# Substitutions in a minibinder against KdsC

The surface that this binder covered lay on bacterial 3-deoxy-D-manno-octulosonate 8-phosphate phosphatase, or KdsC. It brought the start of the target's chain together with the ends of two later helices and their adjoining loops. The binder was a 74-residue miniprotein. All structures and changes in binding described here were predicted, and none was measured.

Target sequence: MDLISVAKNIKLLILDCDGILTDGKIYYTSDGVEMLAFNILDGYGIVRLQQIGVEVAIISGRKNKAVEYRLSQLNIKHVFLGHNDKMMAFNMLLKTISTPLNQIAYMGDDLPDLPIMEKVALPITVPNAVDAIKKIAVWCTQKKGGRGAVREVCDYIYDAQKS

Starting binder: QTEERELSSTEKSPDNRLLNRHARRQIKASGSPDETAEYTLDYKGREVTATAKIIGREEDEEDGLIIRIRIILR

Co-folded model of the target and the binder:
Amino acid sequence: MDLISVAKNIKLLILDCDGILTDGKIYYTSDGVEMLAFNILDGYGIVRLQQIGVEVAIISGRKNKAVEYRLSQLNIKHVFLGHNDKMMAFNMLLKTISTPLNQIAYMGDDLPDLPIMEKVALPITVPNAVDAIKKIAVWCTQKKGGRGAVREVCDYIYDAQKS
Amino acid sequence: QTEERELSSTEKSPDNRLLNRHARRQIKASGSPDETAEYTLDYKGREVTATAKIIGREEDEEDGLIIRIRIILR
């Protein structure tokens, strides 16, 4: 069992949003409106991965219209926002997709991600993650969240499956 | 060809982390009182038979619980 063999078998990639699709910063206007920054490189990777039949899903503890807009742009159909208990959202997702655990990758960066990362075949993290997550992930990307980490993962899986 | 390795839960490479993690999950599933398991896996493009055993546990101040395994790949 090696990383490329596991990547060839992935049919579902689940992503956290804050610290994974973003760099973990939240910008506020003086009126309290939240602003987020996404990376365009991640967008292309996600779309291309979906084109070869790998499903992409989002599980986030926060809900924000900017996130909803971005995910709609990327045609991501499996979206769970505002779920503090990420394991509950994960179970709801698996009831709809029926993907076996040995075909699931999860990218997370913080303690709420830990229960899911312990169950999936490919737990992935980023350099900006907390230490507890880095200890249990099998793969820590070279690029940081919001700085191309998701693109790096998408390209690896894509290349493993197209080879 | 037979390959024998000792791996801890603190390995740096993704491949070695996968081997240790998978071995620990197989051993747990086996329920073996000797903390051993035998299973097949895809390794470097080949299907191999693995024999794995937990050979040590230690608490580390920085890394927490470290679990070492011995794995024989045939």
């Amino acid at each position: 069992m090696d990383l490329i063999s596991v990547a060839k078998n992935i049919k579902l990639l689940i992503l956290d949003c804050d610290g994974i699709l973003t760099d973990g910063k939240i910008y506020y206007t003086s009126d309290g409106v939240e602003m987020l920054a996404f990376n365009i490189l991640d967008g292309y990777g996600i779309v291309r991965l979906q084109q070869i039949g790998v499903e992409v899903a989002i599980i986030s503890g926060r809900k924000n219209k900017a996130v909803e807009y971005r995910l709609s742009q990327l045609n991501i159909k499996h979206v769970f926002l505002g779920h503090n208990d990420k394991m509950m959202a994960f179970n709801m997702l698996l009831k709809t997709i029926s993907t076996p655990l040995n075909q699931i990758a999860y990218m997370g960066d913080d303690l709420p991600d830990l229960p899911i990362m312990e169950k999936v075949a490919l737990p992935i993290t980023v350099p900006n993650a907390v230490d507890a997550i880095k200890k249990i992930a099998v793969w820590c990307t070279q690029k940081k969240g919001g700085r191309g980490a998701v693109r790096e993962v998408c390209d690896y899986i894509y290349d493993a499956q197209k080879s | 060809q037979t390959e024998e390795r000792e791996l801890s839960s603190t390995e740096k490479s993704p491949d070695n982390r996968l081997l240790n993690r998978h071995a620990r999950r197989q051993i747990k599933a086996s329920g073996s009182p000797d903390e051993t398991a035998e299973y097949t896996l895809d390794y470097k493009g080949r299907e191999v038979t693995a024999t794995a055993k937990i050979i040590g546990r230690e608490e580390d101040e920085e890394d927490g619980l470290i679990i070492r395994i011995r794995i024989i790949l045939r």

The binder's first helix lay across this surface, while its second strand ran beside the target's Met1. Each trial was built on the running best and compared with it.

## Trial 1: L18F + R21Q

L18F + R21Q gave a large predicted loss, and the complex could not be modelled reliably. In the binder's first helix, Leu18 had nestled among the target's Met1, Asp2, Leu3, Val6 and Val138, while Arg21 hydrogen-bonded to the backbone of target Met117, Glu118, Val120 and Ala121. Phenylalanine may have been too bulky, or glutamine too short.

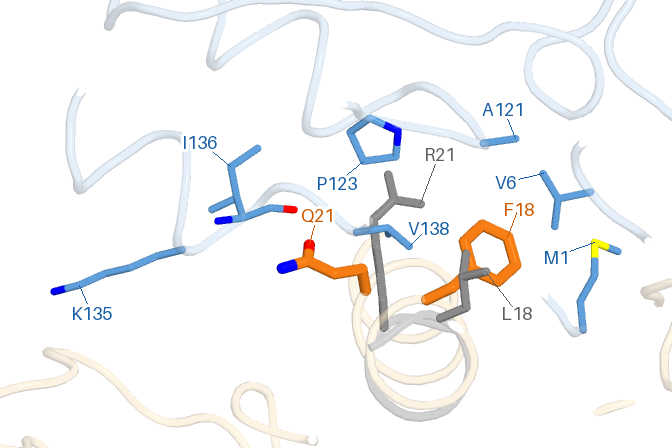
L18F and R21Q near target Met1, Val6, Ala121 and Val138, with old side chains gray, new ones orange and target residues blue. Here and below, any dashes link polar atoms that lie close in one sampled model; a bond that most other predictions lack is treated as absent in the text.

## Trial 2: E62K + L65E

E62K + L65E ranked better and became the running best. The backbone of binder Glu62, in a loop, had hydrogen-bonded to target Lys135, which the new lysine only grazed. Position 65, on the fourth strand, made no lasting target contact with either side chain. The contacts did not explain the gain.

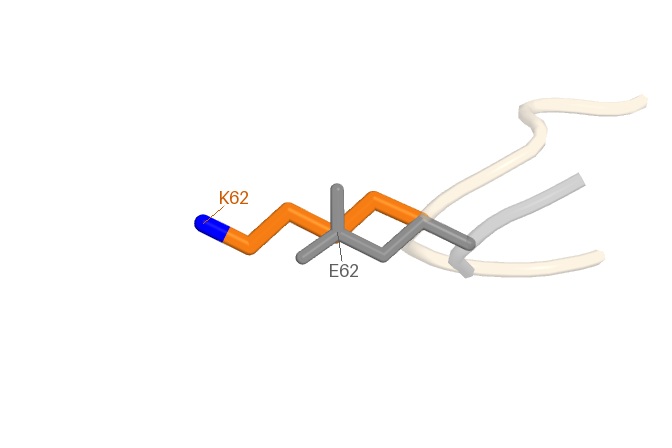
E62K, with no target residue close enough to be drawn.

## Trial 3: L18G + R25H

L18G + R25H was expected to reduce affinity sharply and yielded no dependable structure. Glycine removed binder Leu18's hydrophobic side chain and tends to destabilize helices. Histidine, further along the same helix, probably could not reach the backbone of target Glu118 and Lys119 as Arg25 had.

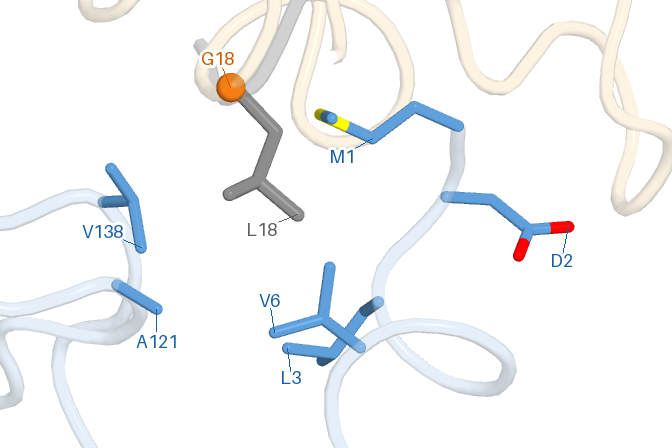
L18G, laid onto the earlier pose, near target Leu3, Val6 and Val138.

## Trial 4: R21E + L41V

R21E + L41V ranked far worse, leaving the binder's placement uncertain. Glutamate could not donate the hydrogen bonds that binder Arg21 had made, and its charge would suit backbone carbonyl oxygens poorly. Valine also shortened the second-strand side chain that had rested against target Met1.

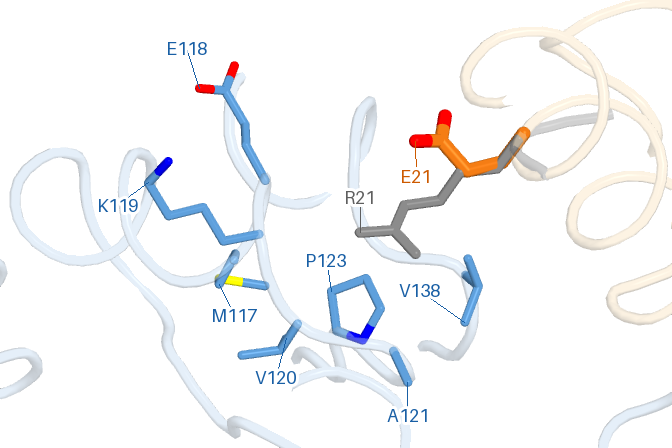
R21E, laid onto the earlier pose, beside target Met117, Glu118, Val120 and Ala121.

## Trial 5: P14E + L18F

P14E + L18F brought a steep predicted loss and no trustworthy complex. Binder Pro14 had leaned on target Leu3, so glutamate put a charge beside a hydrophobic neighbour. Phenylalanine at 18 had now appeared in two losing pairs, which suggested crowding without proving it.

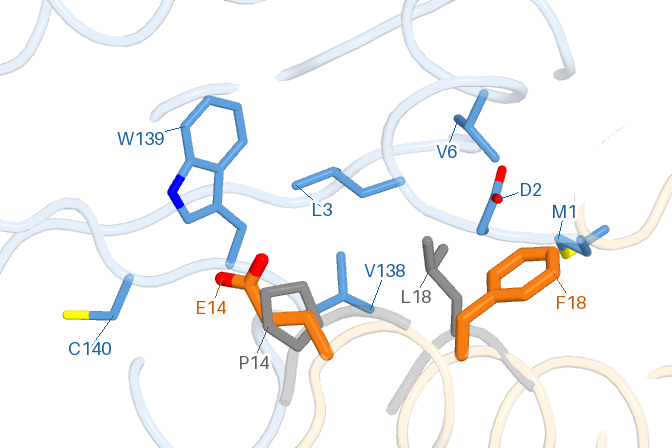
P14E and L18F, laid onto the earlier pose, near target Leu3, Val6, Val138 and Trp139.

## Trial 6: E4T + L41I

E4T + L41I was expected to enhance affinity, and both substitutions were carried forward. Binder Ile41 kept leucine's contact with target Met1, while position 4, on the first strand, stayed clear of the target. Binder Arg21 also picked up a contact with target Val138. Threonine and isoleucine both favor strands and may have steadied the binder's sheet, though neither was tested alone.

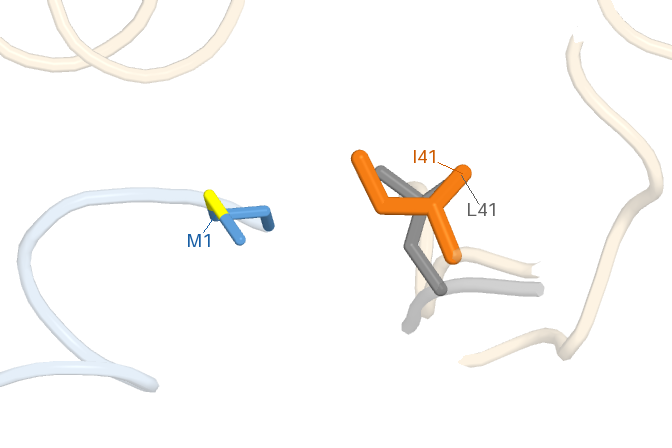
L41I beside target Met1.

## Trial 7: D15N + E65L

D15N + E65L ranked much worse. In the first helix, binder Asn15 kept aspartate's contact with target Asp2 and its hydrogen bond to the Leu3 backbone, while removing a close pairing of negative charges. Leu65, like glutamate, had no stable target contact.

New contacts appeared elsewhere, but binder Arg21 lost its hold on target Ala121 and Val138, and binder Asp42 lost its backbone hydrogen bond with Met1. That rearrangement may have outweighed any relief of repulsion.

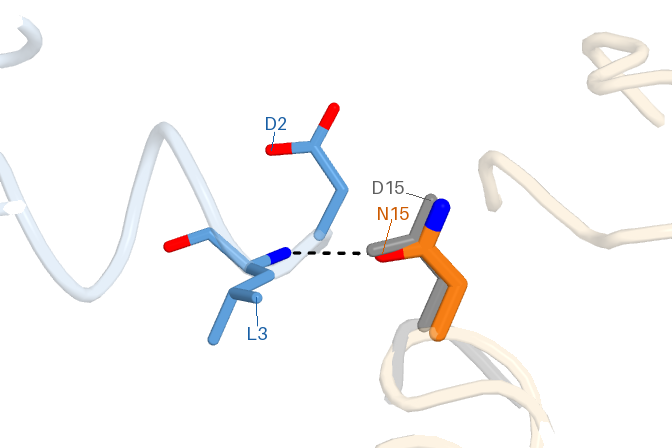
D15N next to target Asp2 and Leu3.

## Trial 8: R21F + D42T

R21F + D42T produced a large predicted loss. Binder Phe21 lay against target Glu118, Pro123 and Val138 but made none of arginine's hydrogen bonds, and binder Leu18 lost touch with target Leu3. Thr42 preserved the strand's backbone bond to Met1, making position 21 the likelier cause.

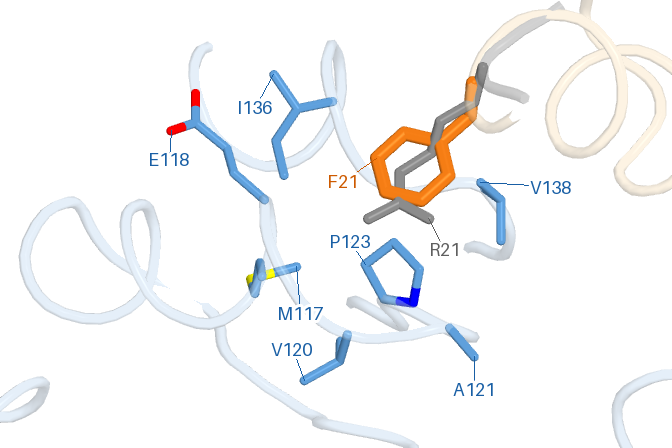
R21F among target Glu118, Pro123 and Val138.

## Trial 9: D15K + R25E

With D15K + R25E, predicted affinity fell heavily and no credible binding mode emerged. Binder Lys15 might have complemented target Asp2, but it displaced the aspartate that had bonded to Leu3. Glu25 replaced a hydrogen-bond donor with a negative charge near the acidic target Glu118.

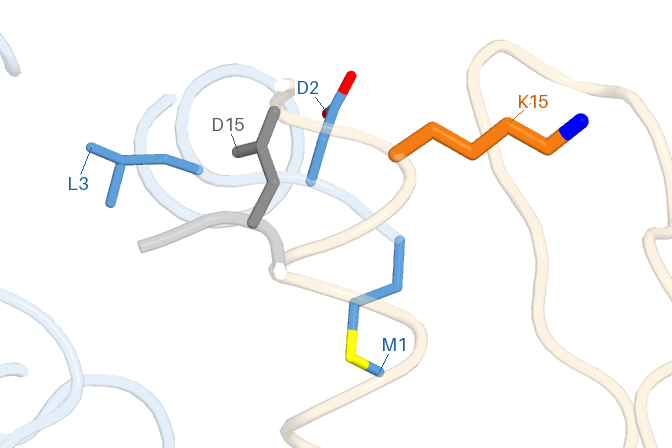
D15K, laid onto the earlier pose, near target Met1, Asp2 and Leu3.

## Trial 10: L19I + R21L

L19I + R21L ranked worse. Binder position 19, in the first helix, only brushed target Met1 before and after. Leu21 retained the contacts with target Pro123 and Val138 but gave up the backbone hydrogen bonds, suggesting that it could mimic arginine's hydrocarbon stem but not its polar tip.

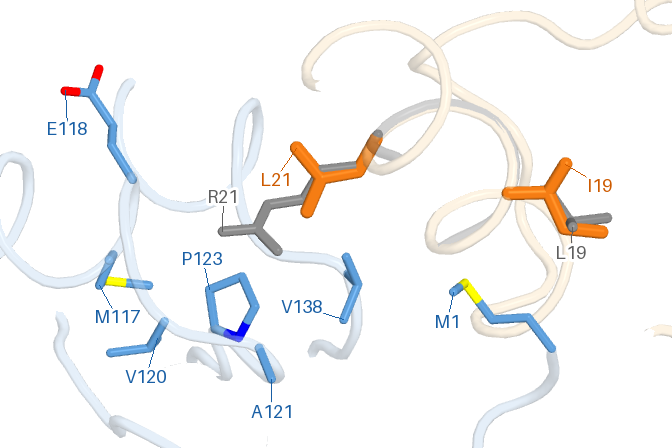
L19I and R21L with target Met1, Pro123 and Val138.

## Trial 11: R17L + L18N

R17L + L18N was expected to reduce affinity greatly, and the modelled arrangement was unreliable. Binder Arg17 had reached from the first helix to the backbone of target Lys134, Lys135 and Ala137. Leucine could not supply those hydrogen bonds, while Asn18 put a polar amide into a largely hydrophobic patch.

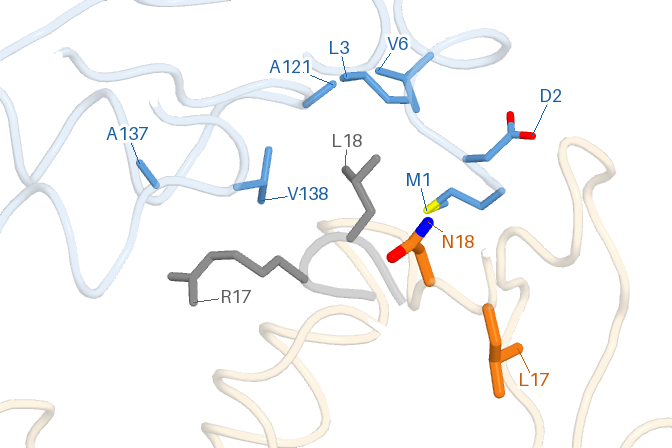
R17L and L18N, laid onto the earlier pose, near target Leu3, Val6, Ala137 and Val138.

## Trial 12: D15N + H22R

D15N + H22R ranked far below the running best, with no convincing complex. Binder His22 had rested against target Met1, where a long, charged arginine may have fitted less well than a ring. Asn15 again removed the like charge beside target Asp2, with no evident benefit.

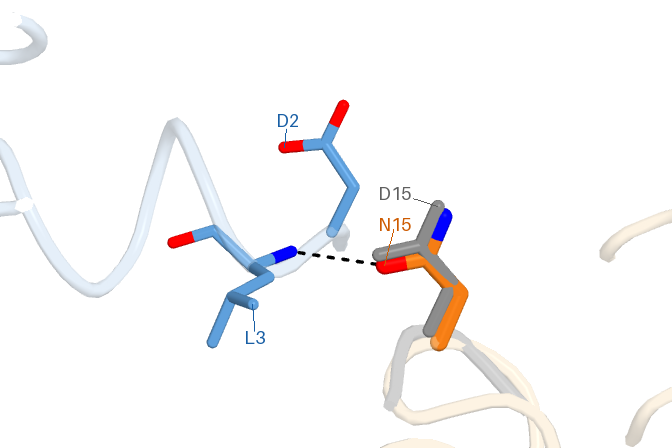
D15N beside target Asp2 and Leu3.

## Trial 13: L19M + Y43I

L19M + Y43I led to a major predicted loss and an uncertain docking position. Binder Leu19 and second-strand Tyr43 had only skimmed target Met1, too little to explain the result. The substitutions may instead have disturbed the binder's own packing.

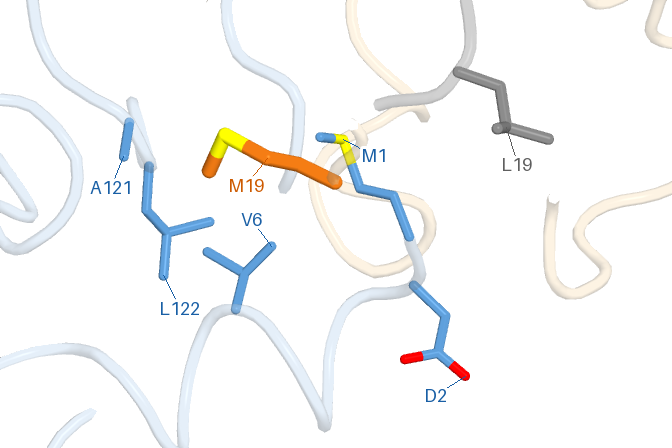
L19M, laid onto the earlier pose, near target Met1, Val6 and Ala121.

## Trial 14: H22N + R24L

H22N + R24L also ranked far worse and gave no reliable model. Asparagine offered less surface than binder His22 had presented to target Met1. Arg24, on the same helix, had made no persistent target contact, so any effect there was probably indirect.

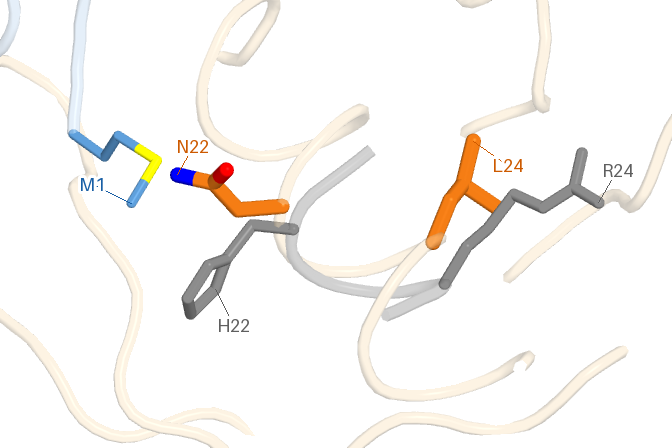
H22N and R24L, laid onto the earlier pose, with target Met1.

## Trial 15: Y43D + E65Q

For Y43D + E65Q, the predicted loss was large and the binder's position unresolved. Binder Tyr43 had only grazed target Met1 and Glu65 had held no lasting contact, so the interface offered little explanation. Aspartate is generally unfavorable in strands and might have weakened the fold.

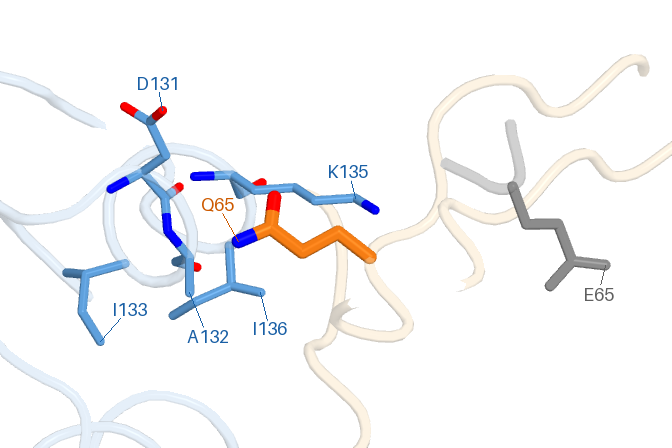
E65Q, laid onto the earlier pose, near target Asp131, Lys135 and Ile136.

## Trial 16: L19I + Y43H

L19I + Y43H was expected to reduce affinity. Both binder positions kept their marginal contact with target Met1, leaving the loss unexplained at the interface. Histidine preserved a ring at 43, perhaps one reason this pair fared less badly than those with isoleucine or aspartate there.

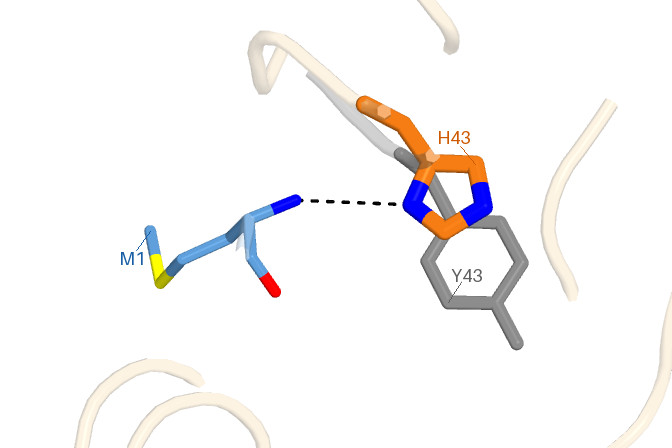
Y43H near target Met1.

## Trial 17: R17M + E65R

R17M + E65R ranked much worse, and no dependable complex was found. Methionine might have matched binder Arg17's contact with target Val138, but not its hydrogen bonds to the nearby backbone. Arg65 reversed the charge at a position without a stable target partner.

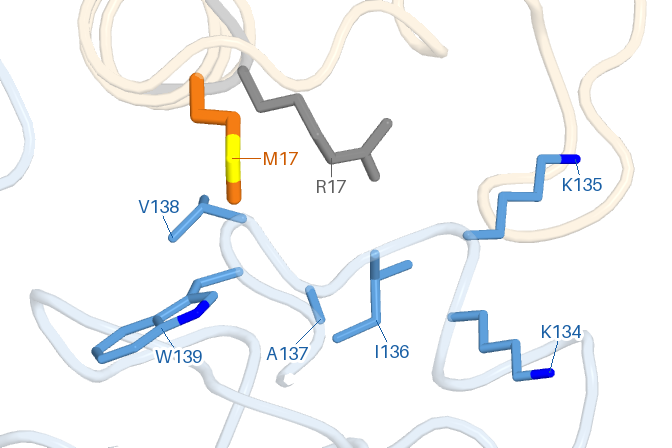
R17M, laid onto the earlier pose, beside target Lys134, Lys135, Ala137 and Val138.

## Trial 18: D15Q + R21V

D15Q + R21V gave a large predicted loss. Binder Gln15 still touched target Asp2 but hydrogen-bonded to the backbone of Met1 instead of Leu3. Val21 kept only the Val138 contact, and binder Leu18 slipped off Leu3. A new bond from binder Arg25 to the target's Met117 backbone apparently did not compensate.

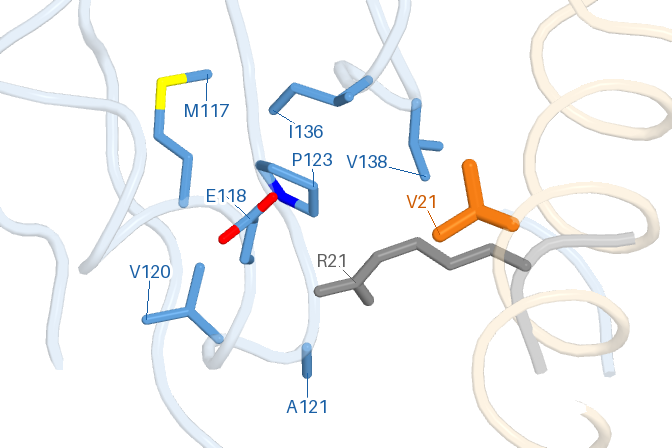
R21V near target Met117, Ala121, Pro123 and Val138.

## The resulting design

The overall best came from trial 6 and carried E4T + L41I + E62K + L65E. It ranked far better than the start, and its interface was modelled with confidence. The first helix was unchanged in sequence, though its Pro14 also touched target Trp139, and the backbone of binder Asp63 now supplied the loop's hydrogen bond to target Lys135.

Final binder: QTETRELSSTEKSPDNRLLNRHARRQIKASGSPDETAEYTIDYKGREVTATAKIIGREEDEKDGEIIRIRIILR

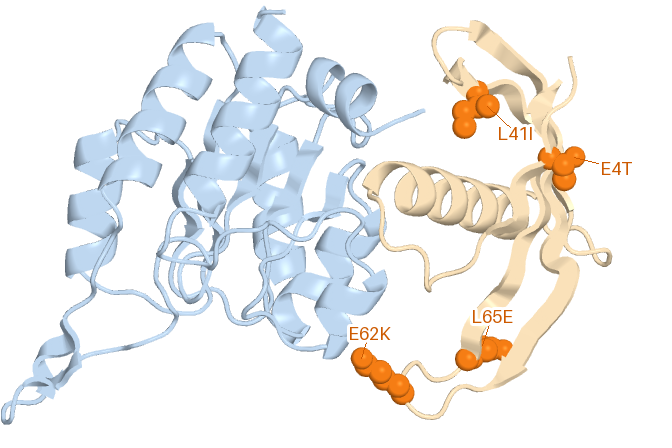
The final complex, with the target pale blue, the binder pale orange and side chains that differ from the start as orange spheres.

## What this target wants from a binder

The predictions favored long, positively charged hydrogen-bond donors facing the target's exposed backbone: binder Arg17 at target Lys134, Lys135 and Ala137, Arg21 at Met117, Glu118, Val120 and Ala121, and Arg25 at Glu118 and Lys119. They also favored a medium-sized hydrophobic side chain, binder Leu18, against target Leu3, Val6 and Val138, with Pro14 alongside. Target Met1 was best served by binder His22, Ile41 and the backbone of position 42.

The models disfavored hydrophobic or acidic replacements for those arginines, and aromatic, polar or absent side chains at 18. They also favored keeping binder Asp15 despite the neighbouring target Asp2, and retaining Leu19, Tyr43 and the new Glu65 despite their scant contacts. Because every substitution came paired with another, these preferences were inferences, best supported at position 21, where varied replacements all accompanied predicted losses.